# Side-chain requirements for a nanobody against a DUF2188 domain-containing protein

The target was a DUF2188 domain-containing protein from an unclassified Phenylobacterium, or possibly one domain of it, with the sequence: MADYALFSRGQIWTLHCSLGWVRGYSTRTDALEAMTLALKGDPSAAAARLLLQDETGLVTSPPPHAFLQPG

The starting binder was a 114-residue nanobody with the sequence: QVQLVETGGGLVQPGGSLRLSCTASGFISINAFLTWYRQAPGKQRELVAVILGSEGEANYTDSVRGRFTISRDNTKNMVYLQMNSLKPEDTAVYYCNVFGSSSWGQGTQVTVSS

Residues were numbered sequentially along each chain, without an antibody numbering scheme. The site lay mainly on the target's strands, where Ala5, Phe7, Leu51 and Val59 offered a hydrophobic surface, accompanied by charged Asp3, Arg9 and Arg49. The nanobody engaged it with all three complementarity-determining regions (CDRs) and part of its framework. All structures and binding outcomes were computed, and none was tested experimentally.

## 1. E57D

Binder Glu57, in CDR2, grazed target Ser8 and was shortened to aspartate. Predicted affinity was essentially flat. Asp57 formed a salt bridge with target Arg9, but this brought no evident benefit, and the starting design was kept.

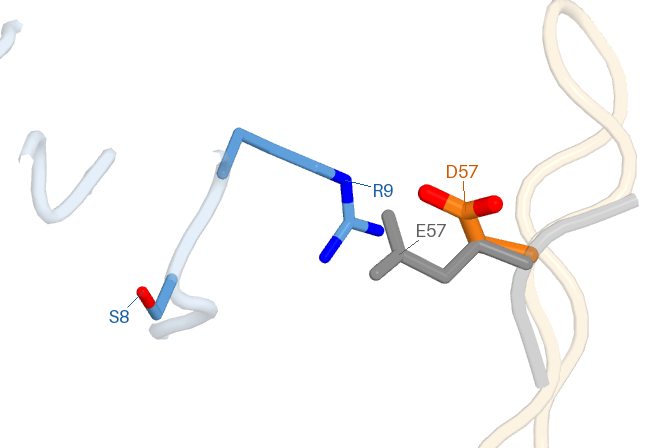
E57D is shown with target Ser8 and Arg9, with the old side chain gray, the new one orange and target residues blue. In every panel, a dashed line is a polar contact in that particular model; only those that persist from model to model count as bonds in the text.

## 2. S101A

Binder Ser101, in CDR3, hydrogen-bonded to target Arg49 through its backbone and was replaced by alanine. This variant was predicted to bind worse and was set aside. The bond survived, and the backbone of binder Gly100 gained another to target Asp3, so the contacts did not explain the decline.

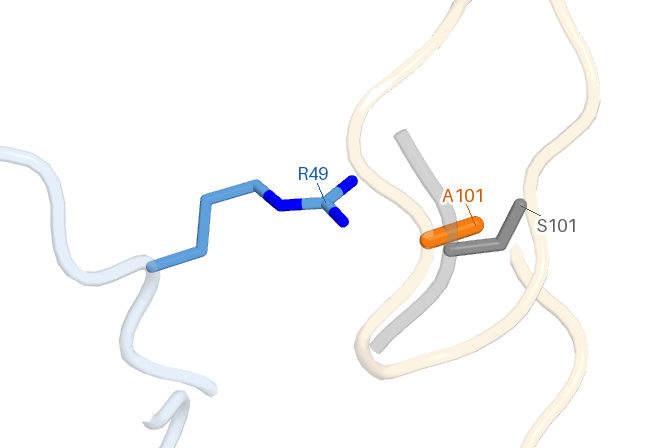
S101A is shown with target Arg49.

## 3. V50I

Binder Val50, in CDR2, rested against target Phe7 and Val59 and was enlarged to isoleucine. In the computational screen, V50I was predicted to weaken binding greatly and was rejected. The binder could not be placed on the target with confidence, perhaps because this position had no room for an extra carbon.

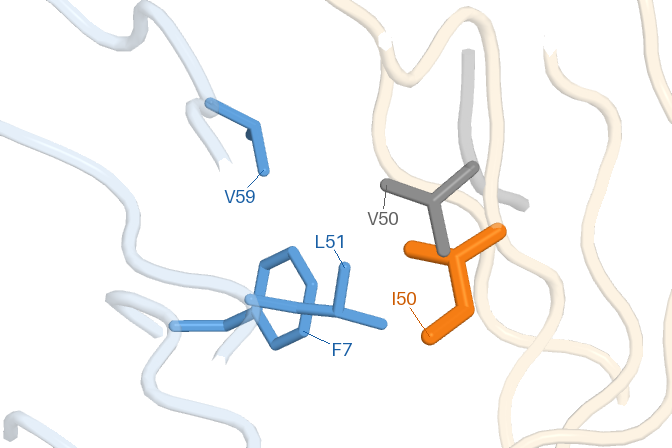
V50I is shown with target Phe7, Leu51 and Val59.

## 4. E57L

Binder Glu57, with its marginal contact to target Ser8, was changed to hydrophobic leucine. According to the model, this probably had little effect on binding, and it was not retained. Leu57 likewise only brushed Ser8, suggesting that it buried little surface. Elsewhere, binder Asn59 reached target Gln53, and binder Arg65 hydrogen-bonded to the backbone of target Thr56.

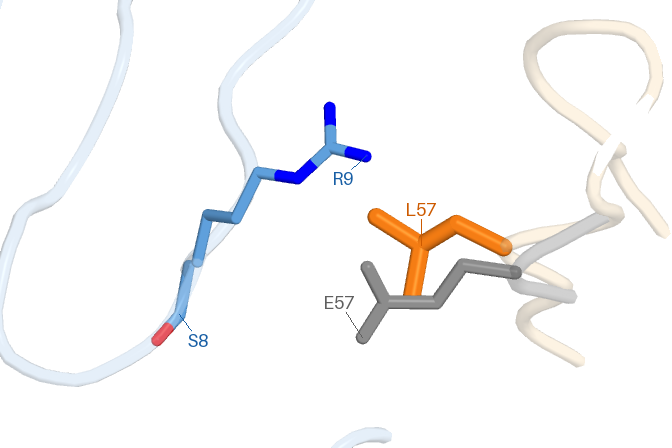
E57L is shown with target Ser8 and Arg9.

## 5. T35N

Binder Thr35, in CDR1, lightly touched target Leu51 and was replaced by asparagine. Against the best design so far, the variant ranked lower for predicted binding and was dropped. The light contact remained, but binder Thr61 no longer met target Val59. A more polar side chain may have suited this hydrophobic neighbourhood less well.

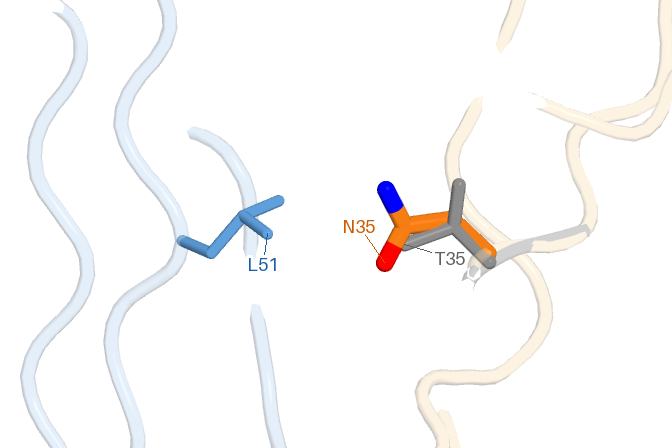
T35N is shown with target Leu51.

## 6. S101N

Binder Ser101, whose backbone bonded to target Arg49, was changed to asparagine. With this mutation, the binder was expected to underperform the best design so far, so serine stayed.

The backbone bond persisted, and binder Leu47, Phe99 and Trp104 gained contacts with target Thr60, Cys17 and Arg49, respectively. However, binder Asn97 lost its hydrogen bond to Arg49, while target Val59 lost its backbone pairing with binder Tyr60 and its contact with binder Thr61. The added packing apparently did not compensate.

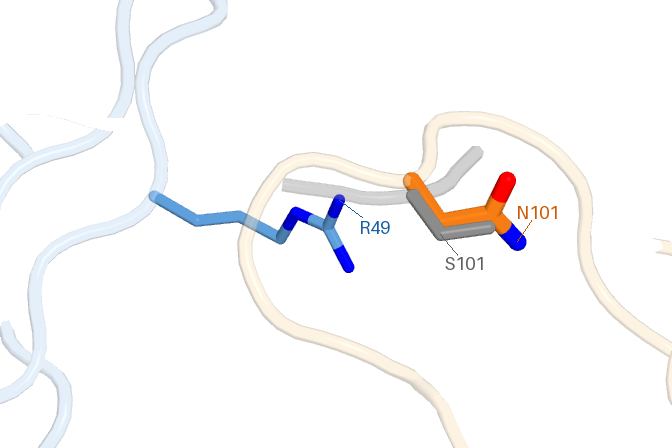
S101N is shown with target Arg49.

## 7. T35S

Binder Thr35, just within reach of target Leu51, was trimmed to serine. Predicted affinity fell, and threonine was kept. Ser35 had no stable target contact, and binder Thr61 again parted from target Val59, although binder Phe99 gained target Cys17. Together with T35N, this suggested that the branched threonine helped to seat the binder.

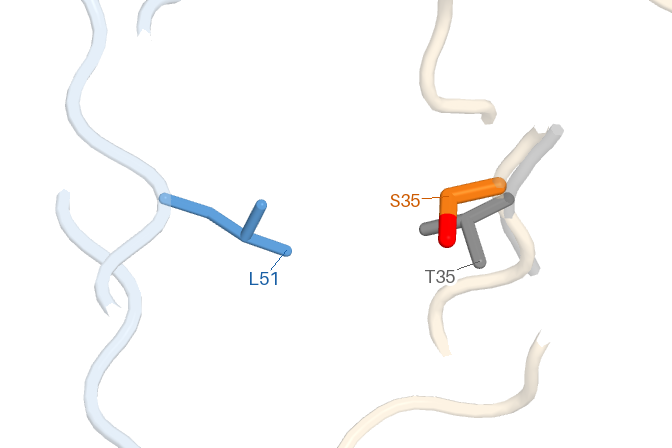
T35S is shown with target Leu51.

## 8. F33W

Binder Phe33, in CDR1, lay against target Ala5, Phe7 and His16 and was enlarged to tryptophan. The variant bound worse in the model and was discarded. Trp33 kept these partners, but binder Val50 lost target Val59, and binder Asn59 lost its hydrogen bond to the backbone of target Gly57. The larger ring may have displaced CDR2.

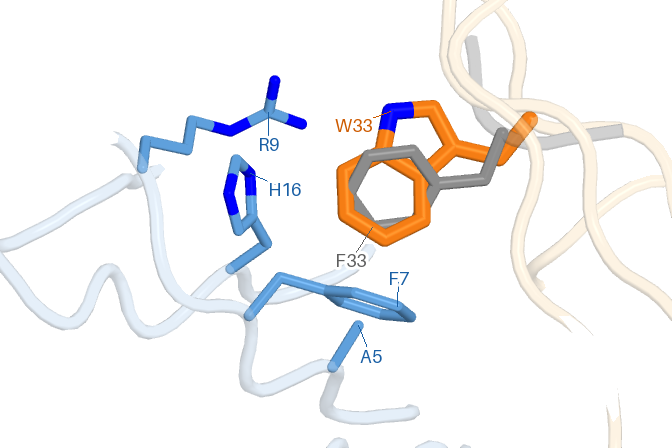
F33W is shown with target Ala5, Phe7, Arg9 and His16.

## 9. F99M

Binder Phe99, in CDR3, contacted target Asp3, Tyr4, Ala5, Ser18 and Leu51 and was replaced by methionine. The screen predicted weaker binding, so phenylalanine remained.

Met99 reached the same residues, and binder Gly100 gained a backbone hydrogen bond to target Asp3. However, the links from binder Asn59 to target Gly57 and from binder Thr61 to target Val59 disappeared. A flexible chain probably supported the interface less well than a rigid ring.

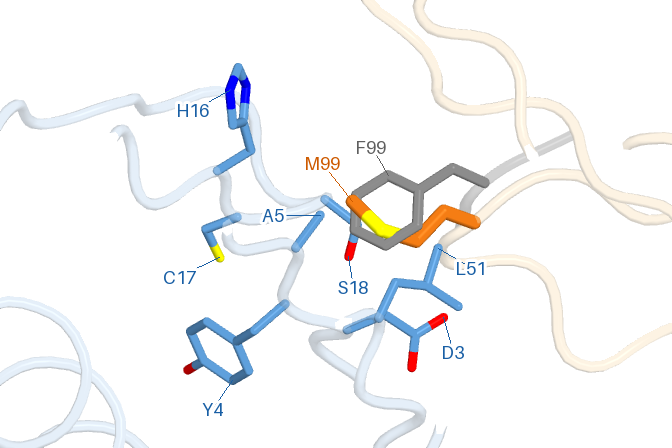
F99M is shown with target Asp3, Tyr4, Ala5, His16, Cys17, Ser18 and Leu51.

## 10. N59Y

Binder Asn59, in CDR2, touched target Phe7 and Val59 and hydrogen-bonded to the backbone of target Gly57. It was replaced by tyrosine. According to the model, N59Y likely enhanced binding, and this variant became the best design so far.

Tyr59 gave up the hydrogen bond but packed against target Gln53 as well as Phe7 and Val59. Covering this largely hydrophobic patch with an aromatic ring was plausibly worth more than the lost bond.

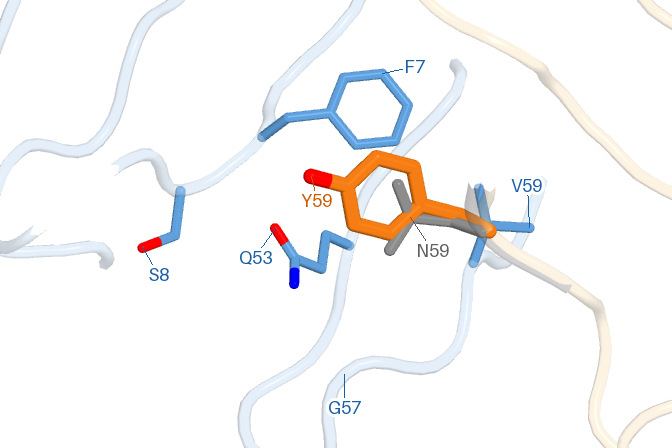
N59Y is shown with target Phe7, Ser8, Gln53, Gly57 and Val59.

## 11. F33L

In the N59Y background, binder Phe33, which contacted target Ala5, Phe7 and His16, was changed to leucine. The variant ranked about level with the best design so far for predicted binding and was not adopted. Leu33 lost Ala5 but kept the others, while binder Phe99 gained target His16. A smaller hydrophobic residue therefore seemed adequate here.

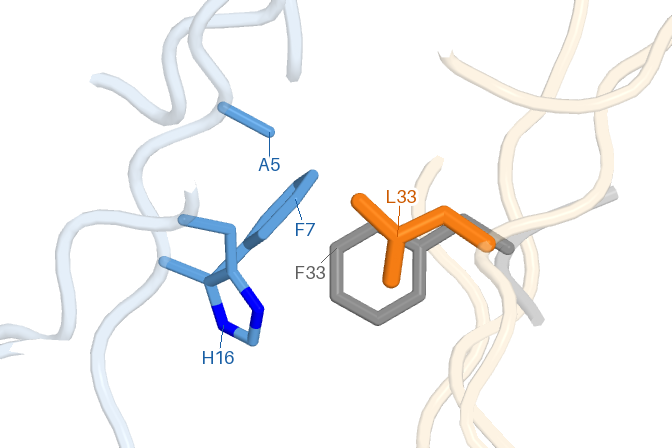
F33L is shown with target Ala5, Phe7 and His16.

## 12. E57D in the N59Y background

Binder Glu57, which now grazed target Arg9, was again shortened to aspartate. With E57D included, the binder was expected to outperform the best design so far, and the mutation was carried forward alongside N59Y.

Asp57 formed a salt bridge with Arg9, its shorter chain presumably positioning the charge well. The same bridge had given no predicted gain in variant 1, so the benefit appeared to depend on binder Tyr59, although the contacts did not reveal why.

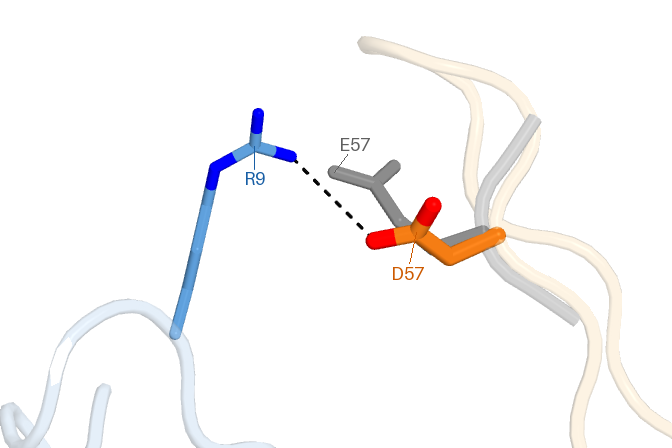
E57D is shown with target Arg9.

## 13. F99D

In the double mutant, binder Phe99 still contacted target Asp3, Tyr4, Ala5, Ser18 and Leu51, and it was changed to aspartate. Predicted affinity dropped sharply, and the variant was rejected.

Asp99 lay near the like charge of target Asp3, and the binder shifted. Binder Phe33 exchanged target Phe7 for Asp3, binder Leu47 left target Leu51 and Ser61, and binder Asn31 met target Leu19 and Gly20. Repulsion probably compounded the loss of the ring.

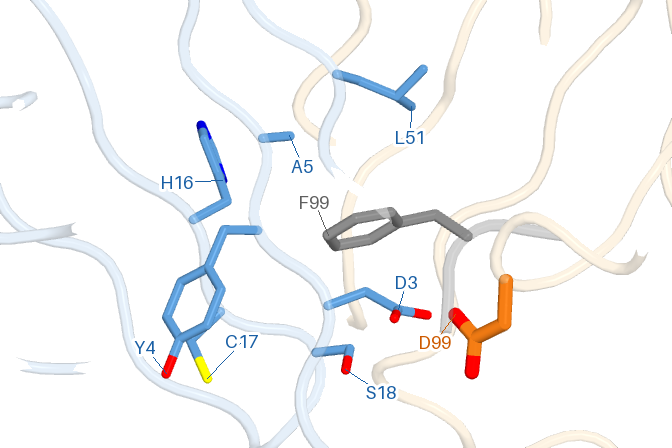
F99D is shown with target Asp3, Tyr4, Ala5, His16, Cys17, Ser18 and Leu51.

## 14. F99Y

Binder Phe99, in the same patch around target Ala5, was given a hydroxyl by mutation to tyrosine. This variant was predicted to bind far worse and was not kept.

In an altered pose, Tyr99 lay against target Arg49, Leu50 and Leu51, hydrogen-bonding to both leucine backbones and to target Ser61. Binder Phe33 moved from target Phe7 to Tyr4, Cys17 and Ser18, while binder Leu47 and Val50 lost target Ser61 and Val59, respectively. The original site probably could not accommodate the hydroxyl.

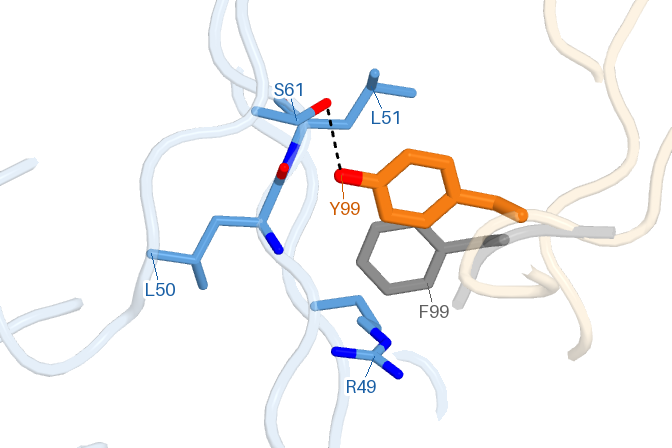
F99Y is shown with target Arg49, Leu50, Leu51 and Ser61, with the old binder superimposed on the new pose.

## 15. F99I

Binder Phe99, whose contacts extended from target Asp3 to Leu51, was replaced by isoleucine. The screen predicted much weaker binding, and phenylalanine was retained.

The binder shifted, placing Ile99 against target Arg49, Leu50 and Leu51. Binder Phe33 relocated as it had with F99Y, and binder Leu47 lost target Leu51 and Ser61. Hydrophobicity alone thus seemed insufficient without the flat shape of the ring.

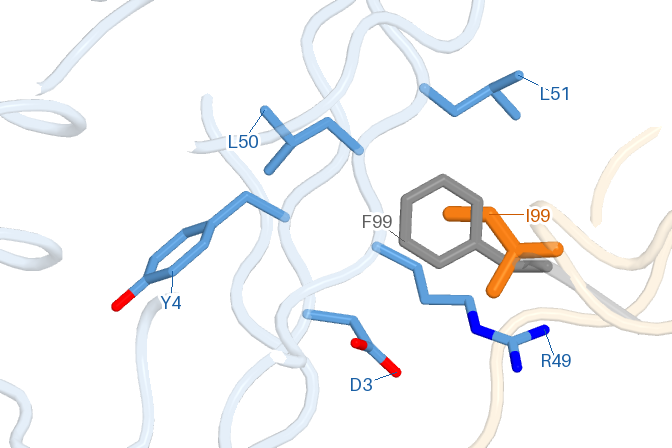
F99I is shown with target Asp3, Tyr4, Arg49, Leu50 and Leu51, with the old binder superimposed on the new pose.

## 16. Y59Q

Binder Tyr59, which covered target Phe7, Gln53 and Val59, was changed to glutamine. The model indicated that this likely diminished binding greatly, so tyrosine stayed. Gln59 kept Phe7 and Val59 but lost Gln53, and binder Thr61 separated from target Val59. Glutamine apparently offered neither the broad surface of tyrosine nor the hydrogen bond made by asparagine.

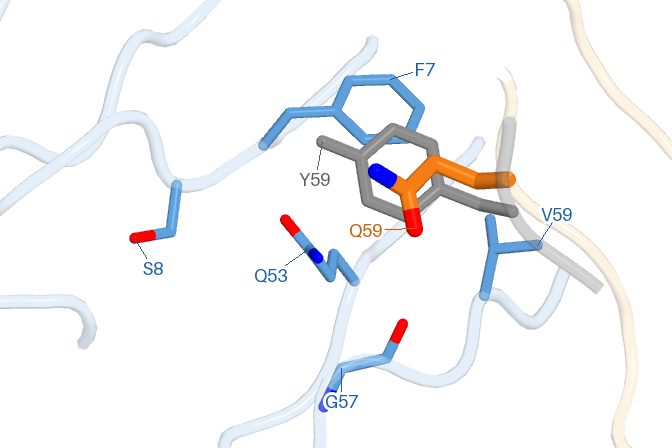
Y59Q is shown with target Phe7, Ser8, Gln53, Gly57 and Val59.

## The final design and the preferences of the target

The best design overall was variant 12, carrying N59Y and E57D, with the sequence: QVQLVETGGGLVQPGGSLRLSCTASGFISINAFLTWYRQAPGKQRELVAVILGSEGDAYYTDSVRGRFTISRDNTKNMVYLQMNSLKPEDTAVYYCNVFGSSSWGQGTQVTVSS

It ranked far above the starting design for predicted binding, although confidence in its modelled interface was moderate.

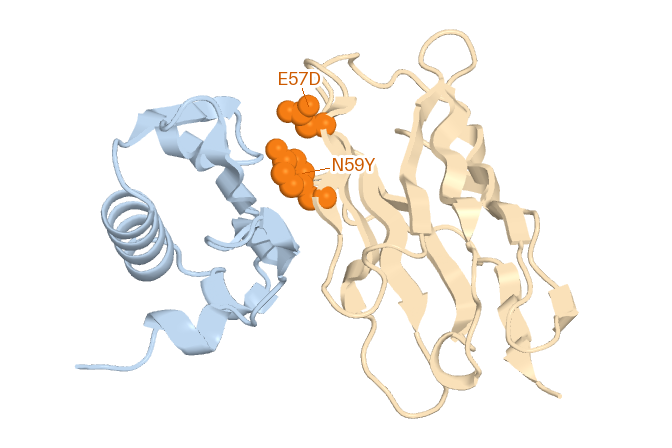
The final complex is shown with the target pale blue, the binder pale orange and the side chains changed by E57D and N59Y as orange spheres.

The predictions favored a closely fitted hydrophobic interface. Binder position 99 needed phenylalanine over target Ala5 and its neighbours, since methionine was worse and aspartate, tyrosine and isoleucine were far worse. Target Phe7 and Val59 were best served by tyrosine at binder position 59 and compact valine at 50. Position 33 accepted phenylalanine or leucine. With Tyr59 present, aspartate was preferred at 57, where it joined binder Glu55 in pairing with target Arg9.

The predictions also favored retaining binder Thr35 and Ser101, despite their modest contacts. The framework contributed through binder Leu47 against target Leu51, Val59 and Ser61, and through binder Tyr60 and Thr61 at target Val59. The changes to avoid were extra bulk at binder positions 33 and 50, glutamine at 59, negative charge beside target Asp3, and new contacts gained at the expense of the original pose.